Minibinder design against a Zobellviridae coil containing protein

Target sequence: MSTVYILNRTRLIGENLEMHTRSTQAVCTELDIAHREMMERVADEIGRLARKGAREIYTTPLASNGNGIVIHYDDDEGVPMECYYQISTRELISE

Starting binder sequence: MSLSDAKLRFAESIKTIDKVQDAFRKLFKKLGDDGSWEIYTLALQAGIRFINLSKDPDVDPKEVEKLLKRFLKKVDKAEDLEEIEEVLEELQ

Predicted complex (target, then binder):
Amino acid sequence: MSTVYILNRTRLIGENLEMHTRSTQAVCTELDIAHREMMERVADEIGRLARKGAREIYTTPLASNGNGIVIHYDDDEGVPMECYYQISTRELISE
Amino acid sequence: MSLSDAKLRFAESIKTIDKVQDAFRKLFKKLGDDGSWEIYTLALQAGIRFINLSKDPDVDPKEVEKLLKRFLKKVDKAEDLEEIEEVLEELQ
């Protein structure tokens, strides 16, 4: 068995925080690689949100070990929104 | 402020956001595999700060661009990761 690190993104829409989409962004063999992939994608998402009119953008950690980040923002109509990234571990089963 | 002035101001803010993103993509590449989780976090926070300034209606986007150029000059002069971290911490 070997350990893999899965980076997922969840975009939530609306004040009820209804889950809208969740997608796998990367599957990594090293945690340090997963952290780098997450940070680059978080930075890109913040830019995308800002171009679409998002304001008051900030982040908070999901965990103290760096395995998750929440992007908080107000959309262009002032509605509070969240988008978050998480790294989870899985065991790769062979045989 | 007139409608045409507001449209020009918005267009300038988008250009500034693009410059901030380009600068921070280059910074992440410079940090590469040598960067720690902590320095990546500081770099992300710095980028967010510039982006929020670019969206602030009370702040001229051209002044944000001047601040960004000053910041990038300090990063460019840094000789190691510790000096880059110090430049990033000054923005906190």

The target was a coil containing protein from unclassified Zobellviridae, possibly one domain of it. The site followed a target helix from H35 to R51 and took in neighbouring loop and strand residues. Helix 1 of the 92-residue binder faced the target's A43, D44, G47, A50 and R51, while helix 2 reached from the target's H35 and M39 past I46 to R55 and I57. All structures and binding effects here came from computation rather than measurement.

Substitutions were made in the binder, and each variant was compared with the baseline, the best design up to that point.

The I17N and W37H variant's predicted grip on the target was looser than the starting design's. In helix 1, I17 had packed on the target's A50, and in helix 2, W37 had rested against the target's H35, M38, M39 and G66. The variant could not be placed reliably. More polar side chains probably suited these largely nonpolar patches poorly, though either substitution could have been responsible.

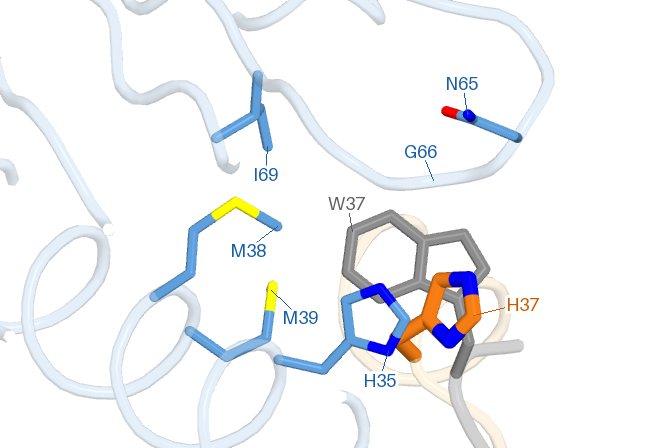
W37H near the target's H35, M38, M39 and G66, with the old side chain gray, the new one orange and target residues blue. These views use one predicted model apiece and draw its polar contacts as dashes; some don't hold up in repeat predictions, and the text doesn't count them.

Q21E improved predicted binding. In helix 1, Q21 had lain against the target's G47 and hydrogen bonded to its R51. Glutamate, similar in size but negatively charged, formed a salt bridge with that arginine, and the binder's I17 also came to pack on it. The added charge pairing was the likely benefit, and Q21E entered the baseline.

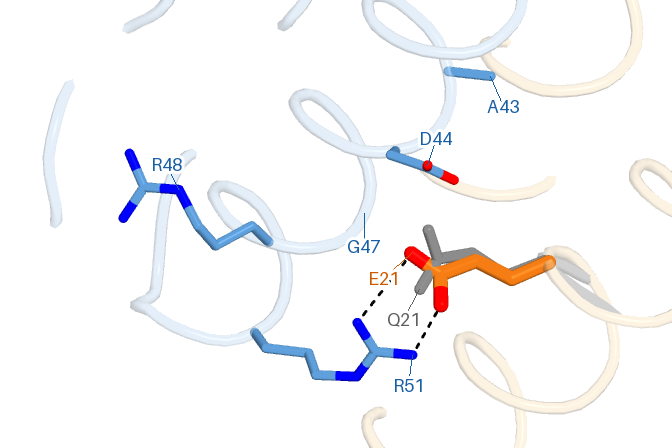
Q21E with the target's D44, G47 and R51.

Put simply, E21R with G32T made the binder stick much less tightly in the prediction. No dependable model of the complex emerged. Arginine at 21 replaced the partner of the target's R51 with a like charge, a plausible source of repulsion. The binder's loop residue G32 had only grazed the target's R36, but losing a flexible glycine may also have mattered.

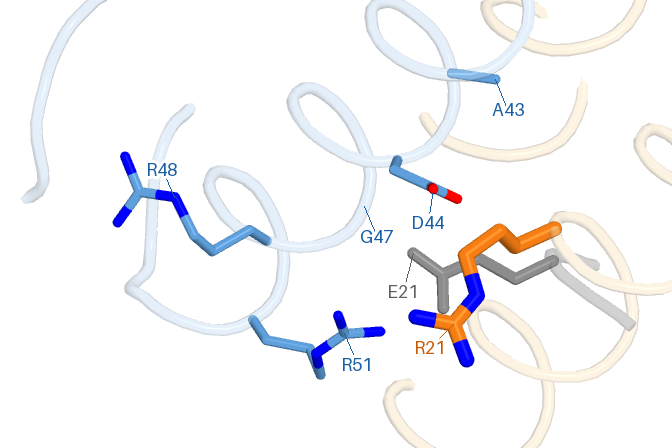
E21R with the target's D44, R48 and R51.

Introducing F10I and I17A sharply lowered predicted binding, and the binder's position became uncertain. Both sat in helix 1, where F10 had just brushed the target's R51 and I17 had packed on its A50 and R51. Like asparagine earlier, alanine at 17 offered less hydrocarbon to cover that patch, although neither was tried alone.

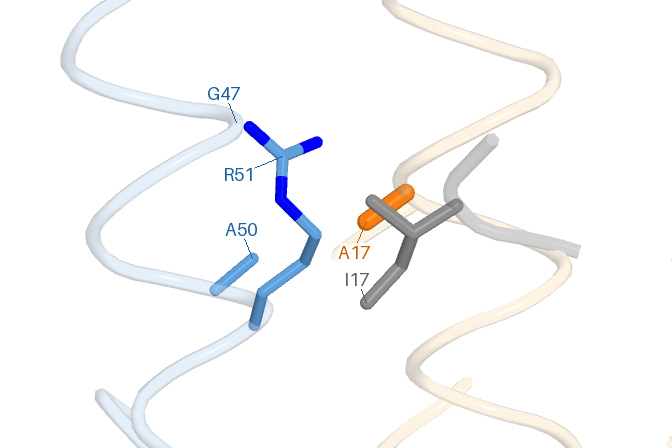
I17A with the target's G47, A50 and R51.

With E21P and T41R, predicted affinity worsened greatly, and no trustworthy bound arrangement was found. Proline removed the charge that paired with the target's R51 and could have distorted helix 1. In helix 2, T41 had made only glancing contact with the target's M39, where a long, charged arginine may have been hard to accommodate.

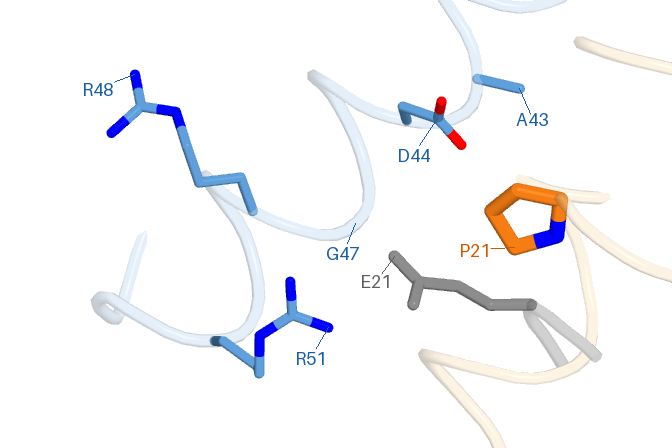
E21P with the target's G47 and R51.

The F24M and K55Q variant's modelled grip was much tighter than before. Position 24, in helix 1, made no consistent target contact with either side chain. In helix 2, K55 had hydrogen bonded to the backbone of the target's A50 and packed on A50 and G53. Q55 instead hydrogen bonded to the backbone of the target's A54 and engaged R55 through packing and a bond from its own backbone. A neutral amide may have suited this arginine-bearing loop better than lysine, but the credit could not be divided. Both substitutions were kept.

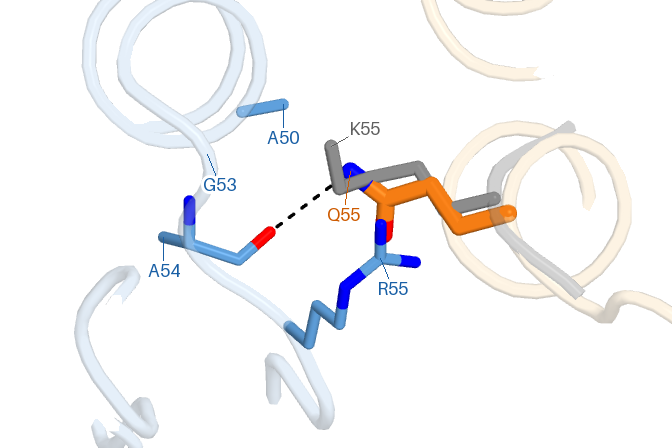
K55Q with the target's A50, G53, A54 and R55.

F28N with L44V greatly weakened predicted binding. The helix 1 ring of F28 had covered the target's M39, E40 and A43, whereas asparagine scarcely reached E40. In helix 2, L44 had packed on the target's V42 and A43, while the shorter valine met M39 and V42. The binder's W37 also lost the target's M39. Together the smaller side chains probably left the middle of the interface underfilled.

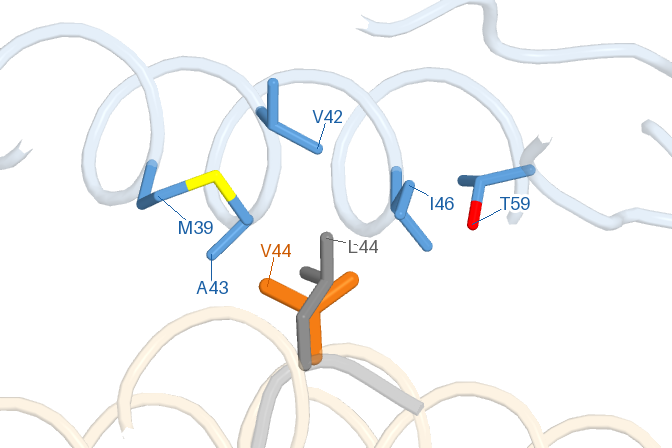
L44V with the target's M39, V42 and A43.

With F10W and D33L, the binder was predicted to stick about as well as before. Tryptophan turned the faint contacts at position 10 into packing on the target's R51. In the binder's loop, leucine exchanged the D33 salt bridge to the target's R36 for packing on the target's D32, I33 and R36. New packing may have offset the lost charge pair. The baseline stayed unchanged.

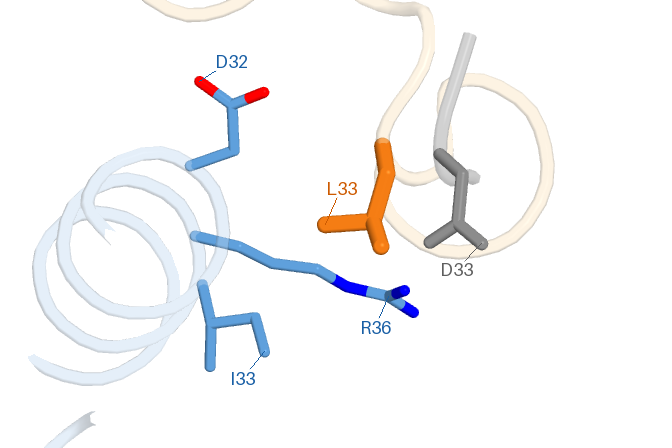
D33L with the target's D32, I33 and R36.

Introducing E21Y and Y40N lowered computed binding steeply and left no convincing complex. E21 had packed on the target's G47 and paired with R51, while Y40 in helix 2 had lain on the target's R36 and M39. Tyrosine at 21, like arginine and proline, could not supply the negative charge, and asparagine at 40 gave up a broad ring. Either loss might have explained the result.

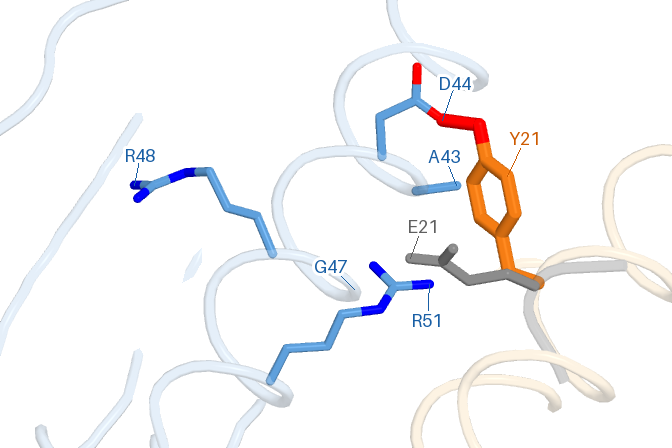
E21Y with the target's D44, G47 and R51.

For L44H with N52K, predicted affinity was roughly maintained. H44 kept leucine's packing on the target's V42 and A43, and added both packing and a backbone hydrogen bond at M39. Further along helix 2, lysine lost the bond from N52 to the backbone of the target's I57. The binder's I51 gained the target's I46 and A50, while its W37 lost H35. These changes may have cancelled out, and neither substitution was kept.

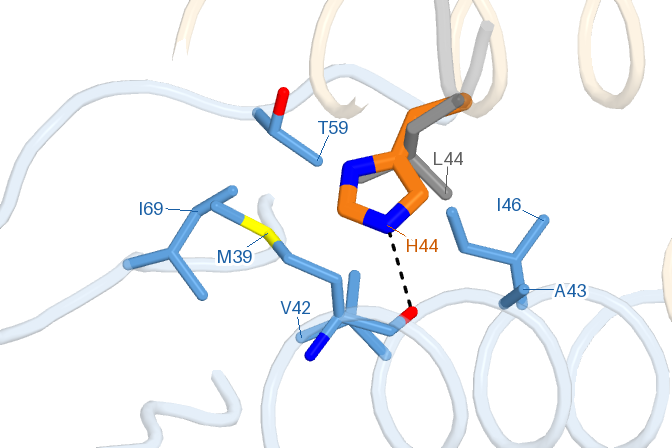
L44H with the target's M39, V42 and A43.

The F10Y and L44F variant's predicted grip was far looser than the baseline's, with no reliable placement on the target. F10 had been marginal to the interface, while L44 had sat directly on the target's V42 and A43. Phenylalanine may have been too bulky where the smaller histidine ring had fitted, though tyrosine at 10 could have contributed.

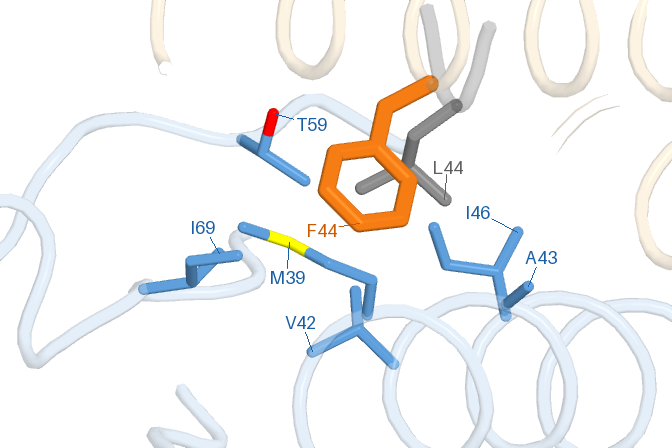
L44F with the target's V42, A43 and I46.

F28Y with N52D severely weakened predicted binding. Y28 still covered the target's M39, E40 and A43, but D52 lost the hydrogen bond to the target's I57 backbone. The binder's E21 and W37 lost the target's G47 and H35 respectively, while its I51 gained I46. The N52K variant had lost the same bond without an overall penalty, so that loss was not a sufficient explanation. Aspartate's charge or tyrosine's hydroxyl may have been unfavourable.

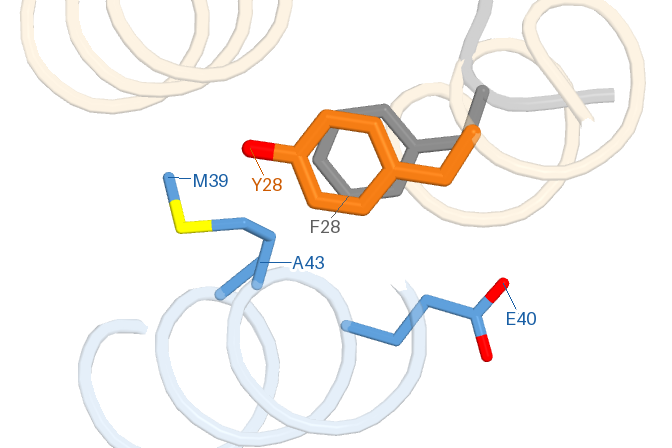
F28Y with the target's M39, E40 and A43.

V20A with D34E made the binder stick more tightly in the prediction. Neither position, in helix 1 and the following loop respectively, touched the target steadily before or after. Elsewhere, the binder's M24 gained the target's A43, its W37 gained N65 but lost M39, and its E21 lost G47. A small adjustment of the binder's fit was possible, but the contacts did not settle the cause. Both substitutions joined the baseline.

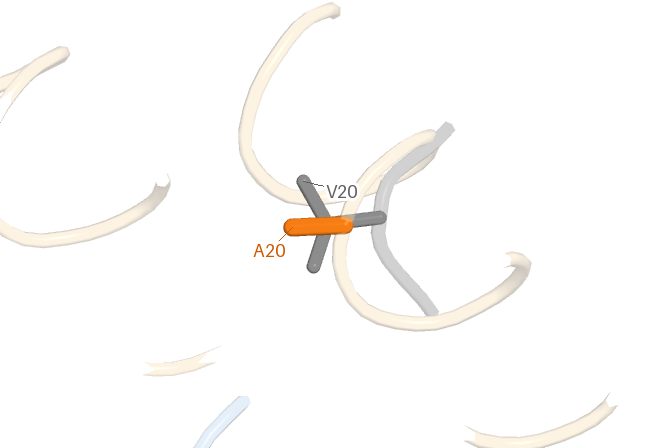
V20A, with no target residue close enough to be drawn.

Introducing I14L and W37F left predicted binding essentially intact. In helix 1, leucine packed on the target's R51 as isoleucine had. W37 had contacted the target's H35, S64, N65 and G66, while F37 kept H35 and G66 and otherwise met M38, M39 and I69. A smaller nonpolar ring apparently served this patch too. The baseline was retained.

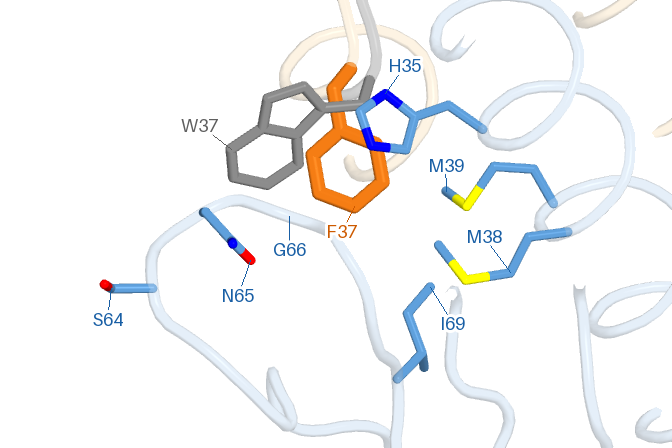
W37F with the target's H35, M38, M39, G66 and I69.

With D18E and L44Y, computed affinity worsened markedly, and the bound position could not be established. D18 in helix 1 had formed a salt bridge with the target's R51, and glutamate kept the charge but lengthened the side chain. L44 had packed on the target's V42, A43 and I46. As with phenylalanine, crowding by a large ring at 44 was a reasonable but unisolated explanation.

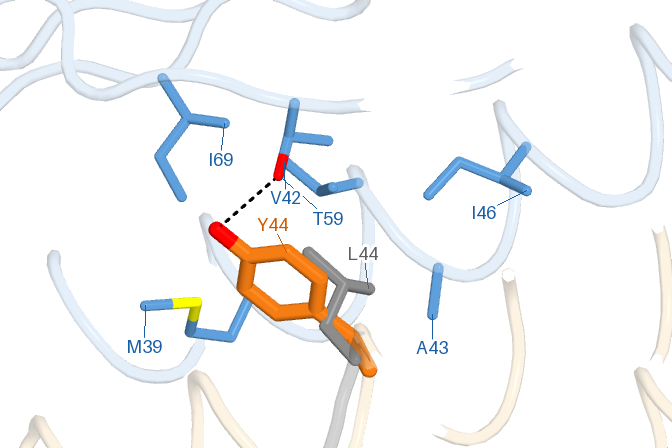
L44Y with the target's V42, A43 and I46.

The R25K and W37F variant's expected grip was about the same as before. In helix 1, lysine preserved the R25 salt bridge to the target's D44 and added packing and a salt bridge at E40. F37 rested on the target's M38, M39 and G66, giving up H35, S64 and N65, and the binder's F10 gained the target's G53. Preserving the positive charge and the ring seemed sufficient, but neither substitution was adopted.

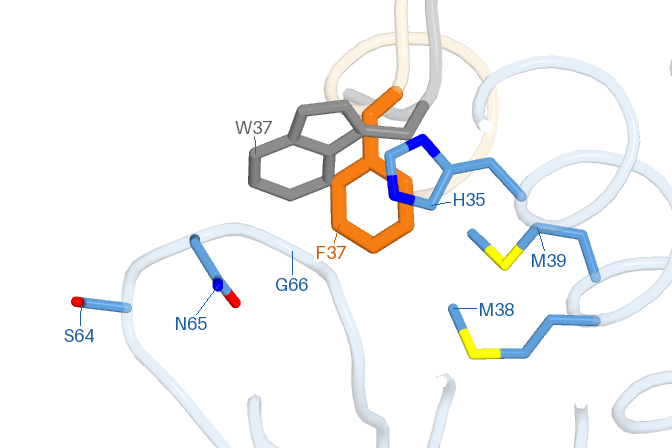
W37F with the target's M38, M39 and G66.

F10L with D18Y weakened predicted binding. L10 lost even the light touch of F10 on the target's R51. Y18 packed on that arginine and hydrogen bonded to it, but the salt bridge was gone. The binder's I17 also lost R51, while its E21 regained the target's G47 and no longer sat near D44, and its Q55 bonded to the target's A50 backbone. A neutral ring was probably a poor exchange for the acid, although F10L may have shared the cost.

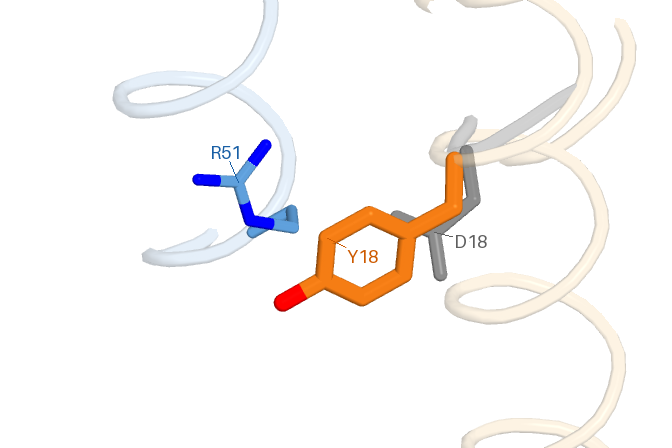
D18Y with the target's R51.

The best design carried V20A, Q21E, F24M, D34E and K55Q. It was predicted to bind far better than the starting design, with a confidently modelled interface.

Final binder sequence: MSLSDAKLRFAESIKTIDKAEDAMRKLFKKLGDEGSWEIYTLALQAGIRFINLSQDPDVDPKEVEKLLKRFLKKVDKAEDLEEIEEVLEELQ

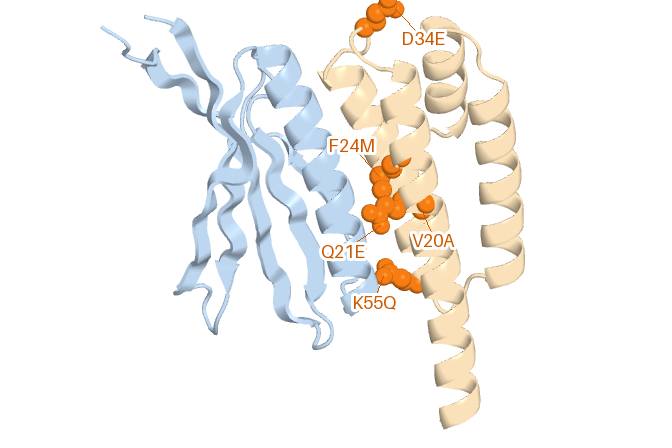
The final complex, with the target pale blue, the binder pale orange and side chains that differ from the start as orange spheres.

The predictions favoured surrounding the target's R51 with acids at binder positions 18 and 21 and hydrophobic side chains at 14 and 17. E21 had the clearest support, being the only substitution tried alone, and was favoured despite lying near the target's D44 in the final model. That aspartate paired with arginine or lysine at binder position 25.

Along the target's M39 to I46 surface, the models favoured the binder's F28, Y40 and I48, with leucine or possibly histidine at 44. Tryptophan or phenylalanine at 37 covered the patch by the target's G66. Binder Q55, favoured together with M24, engaged the target's A54 and R55, while the polar contacts of binder D33 and N52 appeared replaceable in some combinations.

The predictions argued against removing the acids beside the target's R51, shrinking binder residues 17, 28 or 40, placing valine or a large ring at 44, or combining F28Y with N52D. All of these cautions came from paired substitutions, so the individual penalties remained inferences.